Biochemist: Which surface does the minibinder cover on this DUF3565 domain-containing protein from Minwuia?

The target sequence is: MQRRITGFGLDDKGERFARLDCGHRQHVRHRPPFVERPWAESEAGRASMLGETLDCLRCDRLEMPDGVTPYRETPVFDQATVPAGLLKDHETKPGTWGRLEVLAGRMRCVFADPVGRAADLGAGENSPIPPEASHHVELHDGARFRVVFLRVAADGG

The starting binder is: QNNYKNRLYTEKQALEGLEDELDTPELKKEFKKIVKKFTKKGSGYLTYDEAMKALKEAQKKYRR

Computed backbone of the complex, before any changes:
């Protein structure tokens, strides 16, 4: 899934990484001959790459990054109360993760490409929903669920 | 003339050069499996193009 570079930093070992708008990090080193990133070697080169995209495989695998914080949750929905918009493909906003939490019964969370798979969920199970990932839900067998929204923290704040 | 494309690399050399792209144990494991297919009969050597193809295939499999 394509993610915008929002900043750069150094890890505990002094290795350079890019921060992505999904909240994930990727190391970005110039490692010829296999990986050519000459821009990564200077502050000006790195600054020129802000807003450019990298491919985040962790988002595609539904891996929630560290440092996201919950800030809102929906009411508990069931077959009678679920908004129609959740039954059709829709997306969370940029910088917003969801966590689908099943309280009872069974349901599916179906992701379009690039995730391209479904999660079958029962009571007590959950699924991450990456920012901007197109998805919908299908309720089965007395499903009751809620969605928790989590924001990617601003760097240091 | 890009002599690096004609050279043979060990699996270790490819893993080190692609460390940032193979940033999880799962990606490394997939990459190693695919490399064994390219080096045929377990020679352990691969070209630049074989390393890059193995990376793309490992990433594709990892997404799923």
């Amino acid at each position: 899934m394509q993610r915008r570079i929002t900043g750069f930093g150094l890890d505990d070992k002094g290795e350079r990484f890019a921060r992505l708008d999904c909240g994930h990090r990727q190391h970005v080193r110039h490692r010829p001959p296999f990986v050519e990133r000459p821009w990564a070697e200077s502050e000006a080169g790195r600054a020129s790459m802000l807003g450019e995209t990298l491919d985040c495989l962790r988002c595609d695998r539904l891996e929630m990054p560290d440092g996201v914080t919950p800030y809102r949750e929906t009411p508990v929905f069931d077959q009678a109360t679920v908004p129609a918009g959740l039954l059709k493909d829709h997306e969370t906003k940029p910088g917003t993760w969801g966590r689908l939490e099943v309280l009872a019964g069974r349901m599916r969370c179906v992701f379009a490409d690039p995730v391209g798979r479904a999660a079958d969920l029962g009571a007590g199970e959950n699924s991450p929903i990456p920012p901007e990932a197109s998805h919908h839900v299908e309720l089965h067998d007395g499903a009751r669920f809620r969605v928790v929204f989590l924001r990617v923290a601003a760097d240091g704040g | 003339q890009n002599n690096y494309k004609n050279r043979l690399y060990t699996e270790k050399q490819a893993l080190e050069g692609l460390e940032d792209e193979l940033d999880t144990p799962e990606l490394k494991k997939e990459f190693k499996k695919i490399v064994k297919k390219f080096t045929k009969k377990g020679s352990g050597y691969l070209t630049y193009d074989e390393a890059m193809k193995a990376l793309k295939e490992a990433q594709k499999k990892y997404r799923r």

Structural biologist: It covers an arginine-rich surface. One target stretch carries H27, R29, R31 and R37 around the nonpolar loop residues P33, F34 and V35, while a helical patch presents L57, R58, D60 and R61. All the structures and binding outcomes here are computed predictions, with nothing measured experimentally.

Biochemist: The first candidate makes the binder replacements E19->D and Y62->F. E19 forms salt bridges with target R29 and R31; Y62 rests against target L57 and R61 and hydrogen-bonds to E63. If built, would it outbind the start?

Structural biologist: Probably not; it is predicted to fall far short. No reliable binding arrangement emerges. The shorter aspartate may not reach the arginines, but this pair alone cannot separate that from losing the tyrosine hydroxyl.

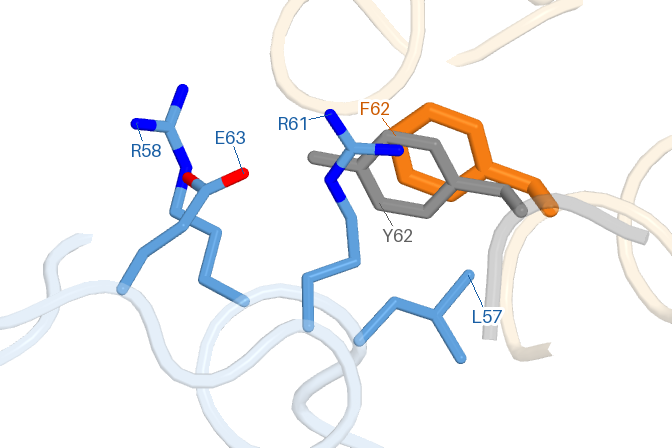
Y62->F near target L57, R58, R61 and E63, with the old side chain gray, the new one orange and target residues blue. Dashes in these pictures mark polar contacts in a single prediction; the description keeps to bonds found in a majority of the models.

Biochemist: Do E16->F and P25->E tighten or loosen the modelled complex? The backbone of E16 hydrogen-bonds to target R31, and P25 has no consistent contact.

Structural biologist: They tighten it, and both carry forward. F16 keeps the backbone bond and also lies against target R31, while E25 stays uninvolved. An aromatic ring suits arginine's flat charged group, a plausible explanation, though neither replacement is isolated.

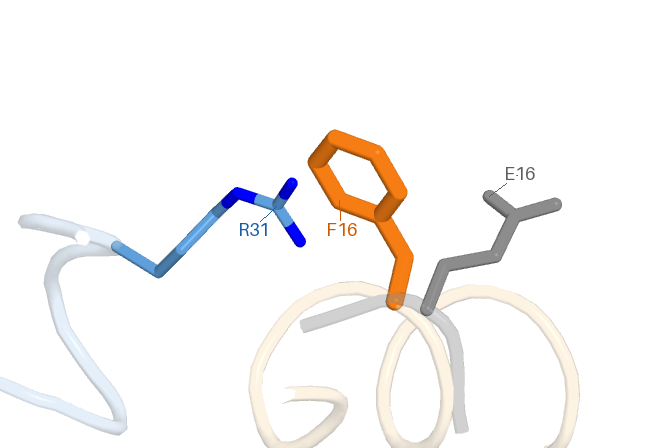
E16->F beside target R31.

Biochemist: Binder R64 hydrogen-bonds to the backbone of target G116. Is R64->K affinity-enhancing, affinity-reducing or neutral?

Structural biologist: Neutral in the prediction, so R64 stays. The lysine bonds to the backbone of target V115 instead, and binder D23 gains a backbone hydrogen bond to target R58. The exchange seems roughly even.

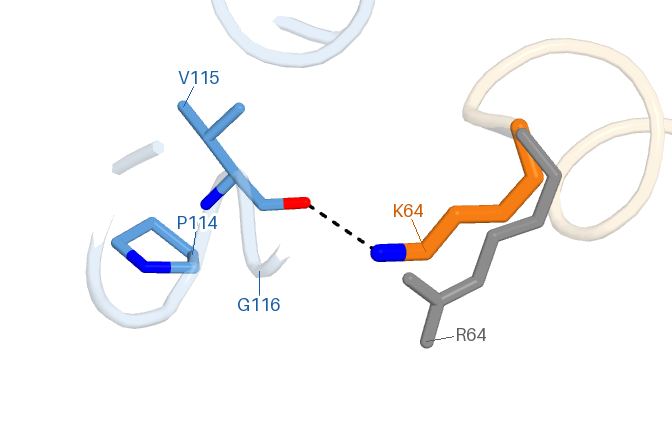
R64->K with target P114, V115 and G116.

Biochemist: Take T10->S, Q13->E and A14->V. T10 has no regular partner, while Q13 and A14 only graze target F34. Would this beat the best design so far?

Structural biologist: Most likely, yes, according to the model, and all three are kept. S10 and E13 behave like their predecessors, but V14 now sits against target F34. Valine probably fills space beside the ring, though the others may contribute.

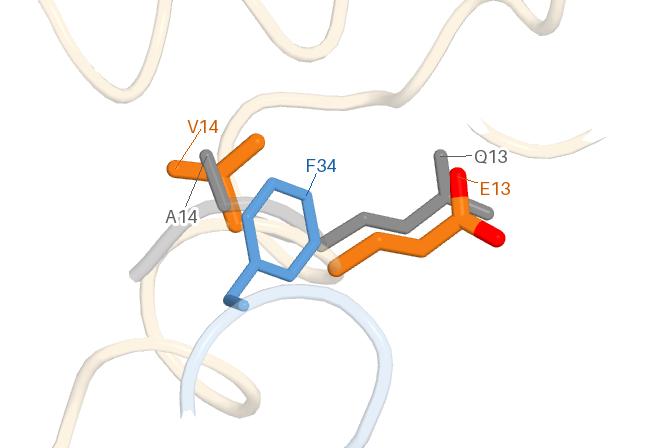
A14->V and Q13->E beside target F34.

Biochemist: What does E19->M, at the glutamate paired with target R29 and R31, do to the modelled complex?

Structural biologist: It loosens it greatly. M19 finds no lasting contact. Binder D20 and E21 pick up salt bridges to those arginines, but V14 leaves target F34, and F16 stops packing against target R31. The glutamate's charge appears to hold the whole helix in position.

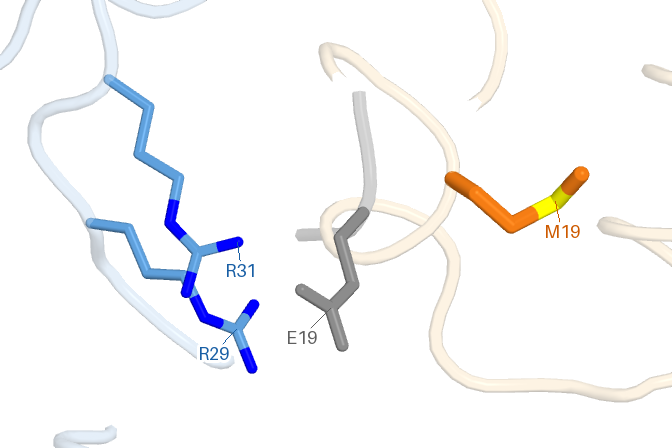
E19->M with target R29 and R31.

Biochemist: How would you classify D20->Q with Y48->L? D20 lies against target H27, bonds to the R29 backbone and forms salt bridges with R29 and R37. Y48 covers target P33 and F34.

Structural biologist: Strongly affinity-reducing, as computed. Q20 manages only hydrogen bonds to target R29 and R31, L48 retains only F34, and binder E19 loses its salt bridges. Both the missing charge and the smaller side chain could matter.

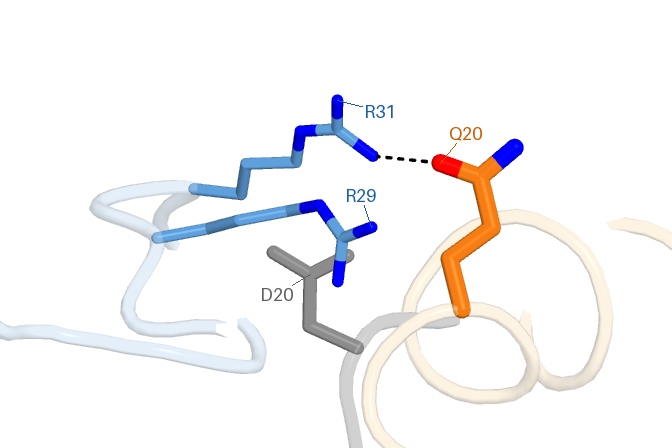
D20->Q near target R29 and R31, with the old binder laid onto the new pose.

Biochemist: L18 rests on target F34, next to binder E19 and its salt bridges. Would a candidate with L18->M and E19->F bind better than the best design so far?

Structural biologist: Probably not; expect much weaker binding. M18 still meets target F34, but F19 merely brushes target R29. The likelier cause is that a ring cannot replace the carboxylate's attraction to arginine.

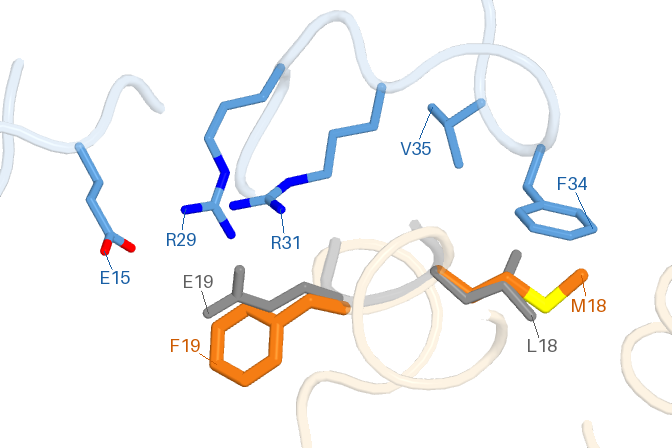
L18->M and E19->F with target E15, R29, R31, F34 and V35.

Biochemist: Consider Y9->H, E19->R and D23->A. Y9 touches target F34, E19 holds the arginines, and D23 hydrogen-bonds to target H27. Tighter or looser?

Structural biologist: Far looser in the model. H9 stays on target F34, but R19 lands by target L57 and the D55 backbone. Binder F16 loses its packing, and D20 its bridge to target R37. Repulsion from the arginines may shift the binder, although the effects are entangled.

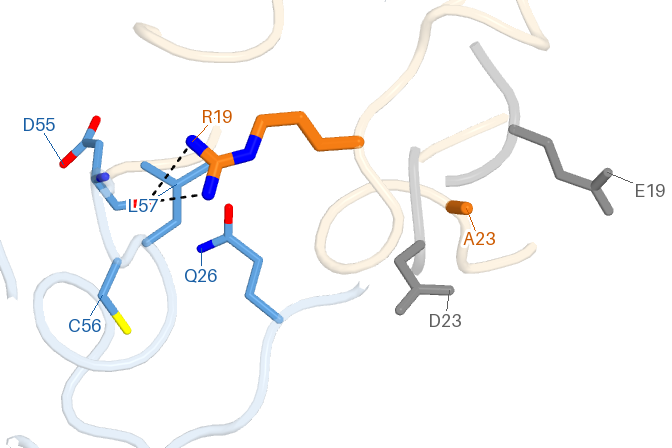
E19->R and D23->A with target Q26, D55, C56 and L57, the old binder overlaid on the new pose.

Biochemist: Which class fits F16->I, E21->D and Y62->F? F16 engages target R31, E21 pairs with target R37, and Y62 lies on target L57 and R61.

Structural biologist: Affinity-reducing, by a large predicted margin. D21 and F62 preserve their contacts, whereas I16 loses hold of target R31. That suggests branched isoleucine is a poor substitute for the flat ring, without proving it responsible.

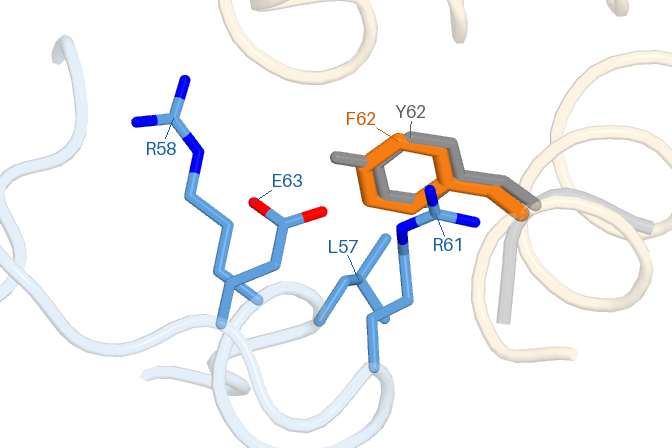
Y62->F with target L57, R58, R61 and E63.

Biochemist: Suppose E21->Y, Y48->Q and K61->L were built. E21 bridges to target R37, Y48 covers target P33 and F34, and K61 has no stable partner. Would that beat the best design so far?

Structural biologist: Probably not; its predicted binding is far poorer. Y21 trades the salt bridge for contact with target V35, and L61 remains uninvolved. Q48 touches target F34 and bonds to the P33 backbone, perhaps a poor exchange for an aromatic ring against proline.

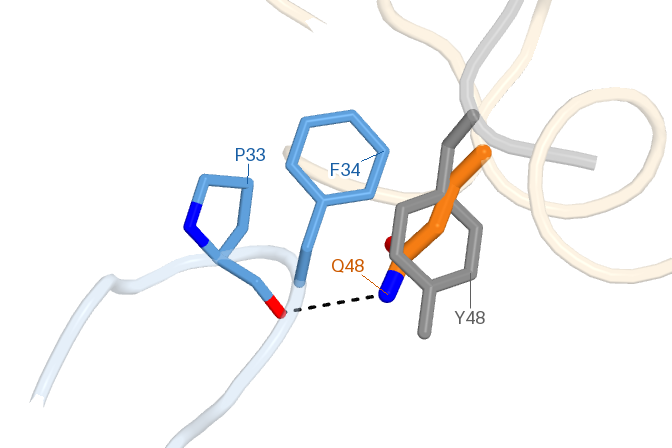
Y48->Q beside target P33 and F34.

Biochemist: Do D20->E, E26->A and R64->Q strengthen or weaken the complex? D20 engages target H27, R29 and R37, E26 pairs with target R61, and R64 now lacks a consistent contact.

Structural biologist: They weaken the modelled complex sharply. E20 keeps target H27 and the R29 salt bridge but loses the backbone bond and R37. A26 contacts nothing, and Q64 only skims target R61 and R117. Aspartate's shorter reach may fit better at binder position 20, though losing E26 could also hurt.

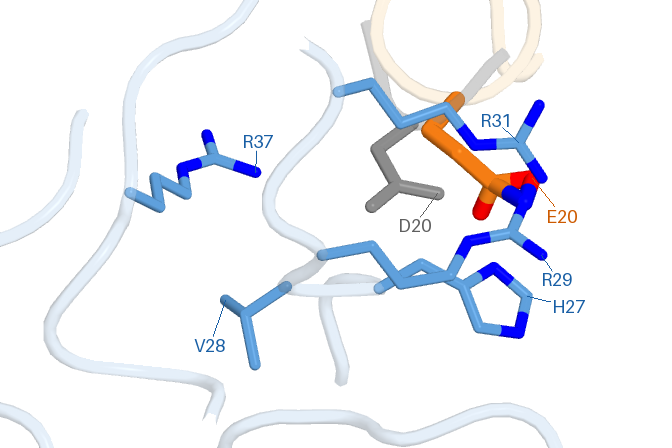
D20->E among target H27, V28, R29, R31 and R37.

Biochemist: Classify E19->Q, Y48->V and Y62->L. The old residues meet target R29 and R31, P33 and F34, and L57 and R61, respectively.

Structural biologist: Heavily affinity-reducing, by prediction. The binder has no dependable placement, so contacts cannot explain it. Removing a charge and two rings plausibly weakens several regions together.

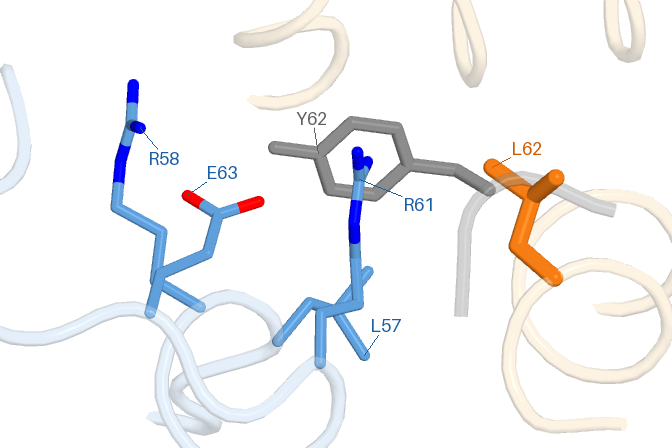
Y62->L with target L57, R58, R61 and E63.

Biochemist: Y9 leans on target F34, and Y62 on target L57 and R61. Would Y9->K with Y62->W improve on the best design so far?

Structural biologist: Probably not; computed binding falls far behind, again without a trustworthy arrangement. Lysine may suit the nonpolar patch poorly, or tryptophan may be too bulky.

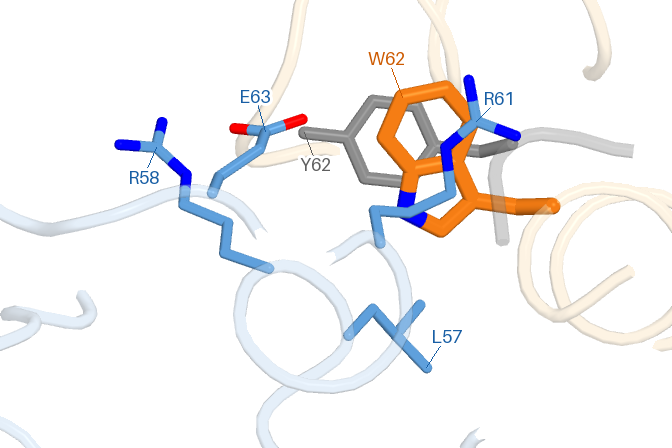
Y62->W with target L57, R58, R61 and E63.

Biochemist: D23 hydrogen-bonds to target H27. Does D23->A alone tighten or loosen things?

Structural biologist: It loosens the predicted complex greatly. A23 has no lasting contact, and binder F16 loses its backbone bond to target R31. This loop aspartate may help position the preceding helix.

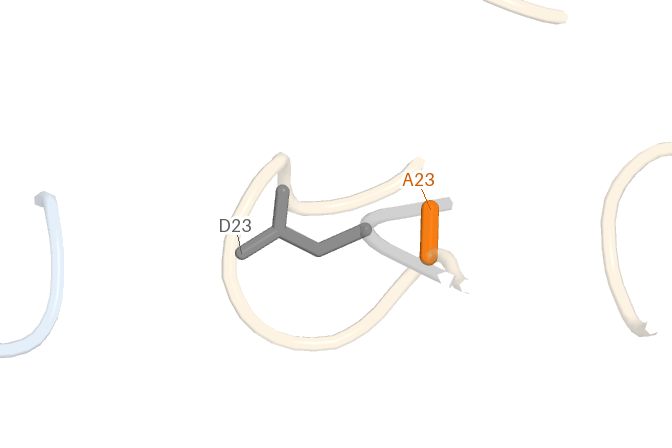
D23->A, with the old binder superimposed on the new pose and no target residue near enough to draw.

Biochemist: Where do Y4->F, Y9->L and Y48->K fall? Y4 touches target P33, Y9 touches target F34, and Y48 touches both.

Structural biologist: They are predicted to reduce affinity severely, and the binder's placement is uncertain. These tyrosines probably form a cradle for the target loop, but no single replacement can be blamed.

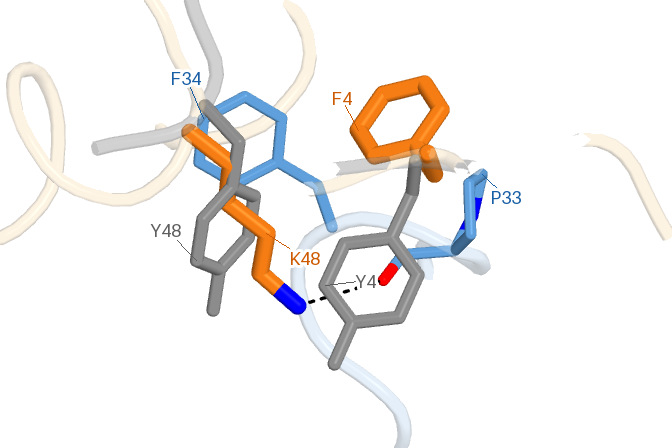
Y48->K and Y4->F around target P33 and F34.

Biochemist: Y9 meets target F34, while R63 lies against target L57 and forms salt bridges with D55 and D60. Would Y9->L plus R63->A outbind the best design so far?

Structural biologist: Probably not; the model puts it far below and settles on no clear arrangement. Losing either the ring or the positive charge facing the target's acids might account for that.

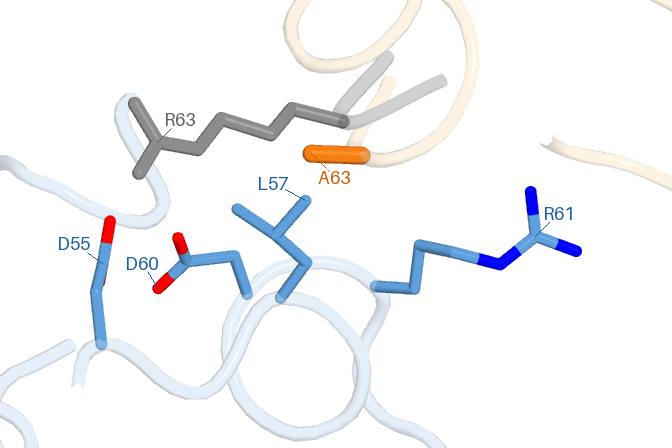
R63->A with target D55, L57, D60 and R61.

Biochemist: Y62 rests on target L57 and R61, with a backbone bond to R61. Does Y62->F by itself tighten or loosen the complex?

Structural biologist: Neither; modelled binding is about unchanged, and tyrosine stays. F62 keeps those contacts, so the hydroxyl looks dispensable. That points to the accompanying replacements in the earlier candidates containing it, including E19->D.

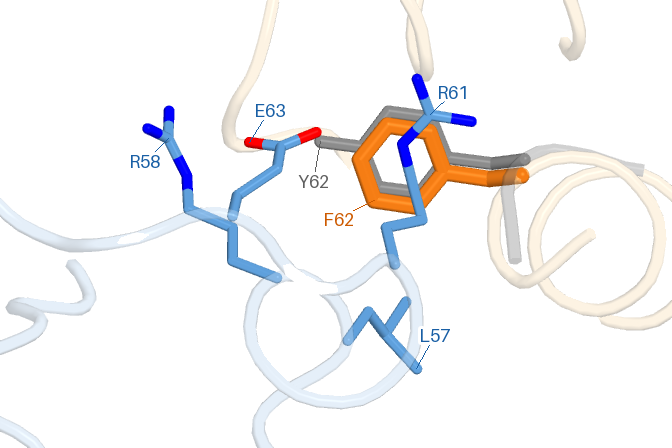
Y62->F beside target L57, R58, R61 and E63.

Biochemist: E21 forms a salt bridge with target R37. Is E21->M enhancing, reducing or neutral?

Structural biologist: Affinity-enhancing in the prediction, and it carries forward. M21 gives up the bridge and settles against target V35, so flexible nonpolar packing seems worth more here. Tyrosine also reaches V35, but its bulk or its companion replacements may cancel any benefit.

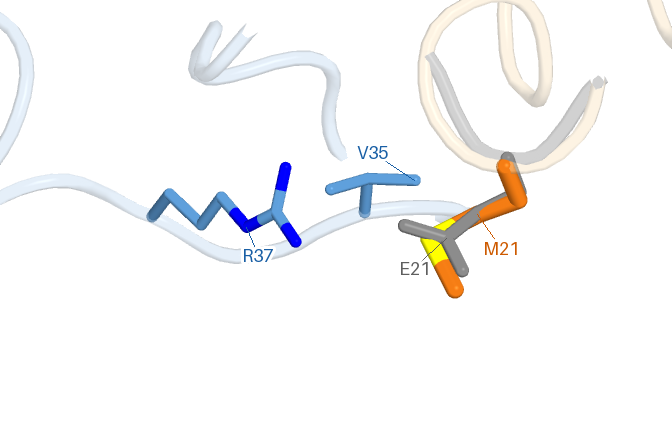
E21->M with target V35 and R37.

Biochemist: Y62 now hydrogen-bonds to target E63 as well as engaging L57 and R61. If built, would Y62->E beat the best design so far?

Structural biologist: Probably not; it is expected to bind less well. E62 gains a salt bridge with target R61 but loses the packing and hydrogen bonds. Since phenylalanine is tolerated, the ring is probably what counts.

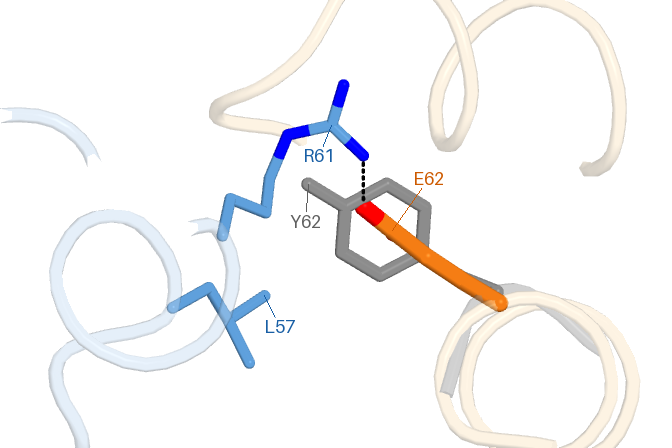
Y62->E near target L57 and R61, with the old binder laid onto the new pose.

Biochemist: Which design is best overall?

Structural biologist: The one carrying T10->S, Q13->E, A14->V, E16->F, E21->M and P25->E. It is predicted to bind far better than the start, with a confidently modelled interface.

Its sequence is: QNNYKNRLYSEKEVLFGLEDMLDTEELKKEFKKIVKKFTKKGSGYLTYDEAMKALKEAQKKYRR

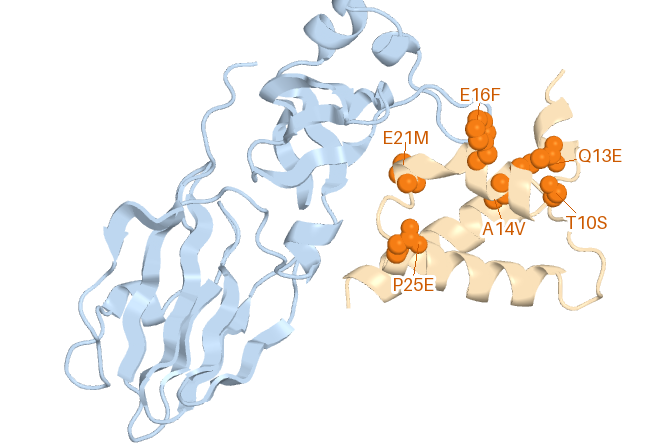
The whole final complex, with the target pale blue, the binder pale orange and side chains that differ from the start as orange spheres.

Biochemist: What does this target want from a binder?

Structural biologist: The predictions favor precisely placed acids beside a nonpolar cradle. Binder E19 pairs with target R29 and R31, and D20 with target R29 and R37, while D23 seems to steady the arrangement. Single replacements support keeping E19 and D23; the case for D20 rests on combinations.

Around target P33 and F34, they favor binder Y4, Y9 and Y48 with nonpolar V14, L18 and A51, and against target R31 an aromatic F16, though none of these is tested alone. Against target V35, methionine at binder position 21 is preferred to glutamate, so not every nearby arginine needs another acid. The helical patch suits tyrosine or phenylalanine at binder position 62, with E26 facing target R61 and R63 facing target D60.

The predictions argue against neutralizing or reversing the charge at binder position 19, trimming D23 to alanine or exchanging the ring at 62 for an acid. More tentatively, they discourage changing the length of the acids at 19 and 20 or stripping rings from the cradle.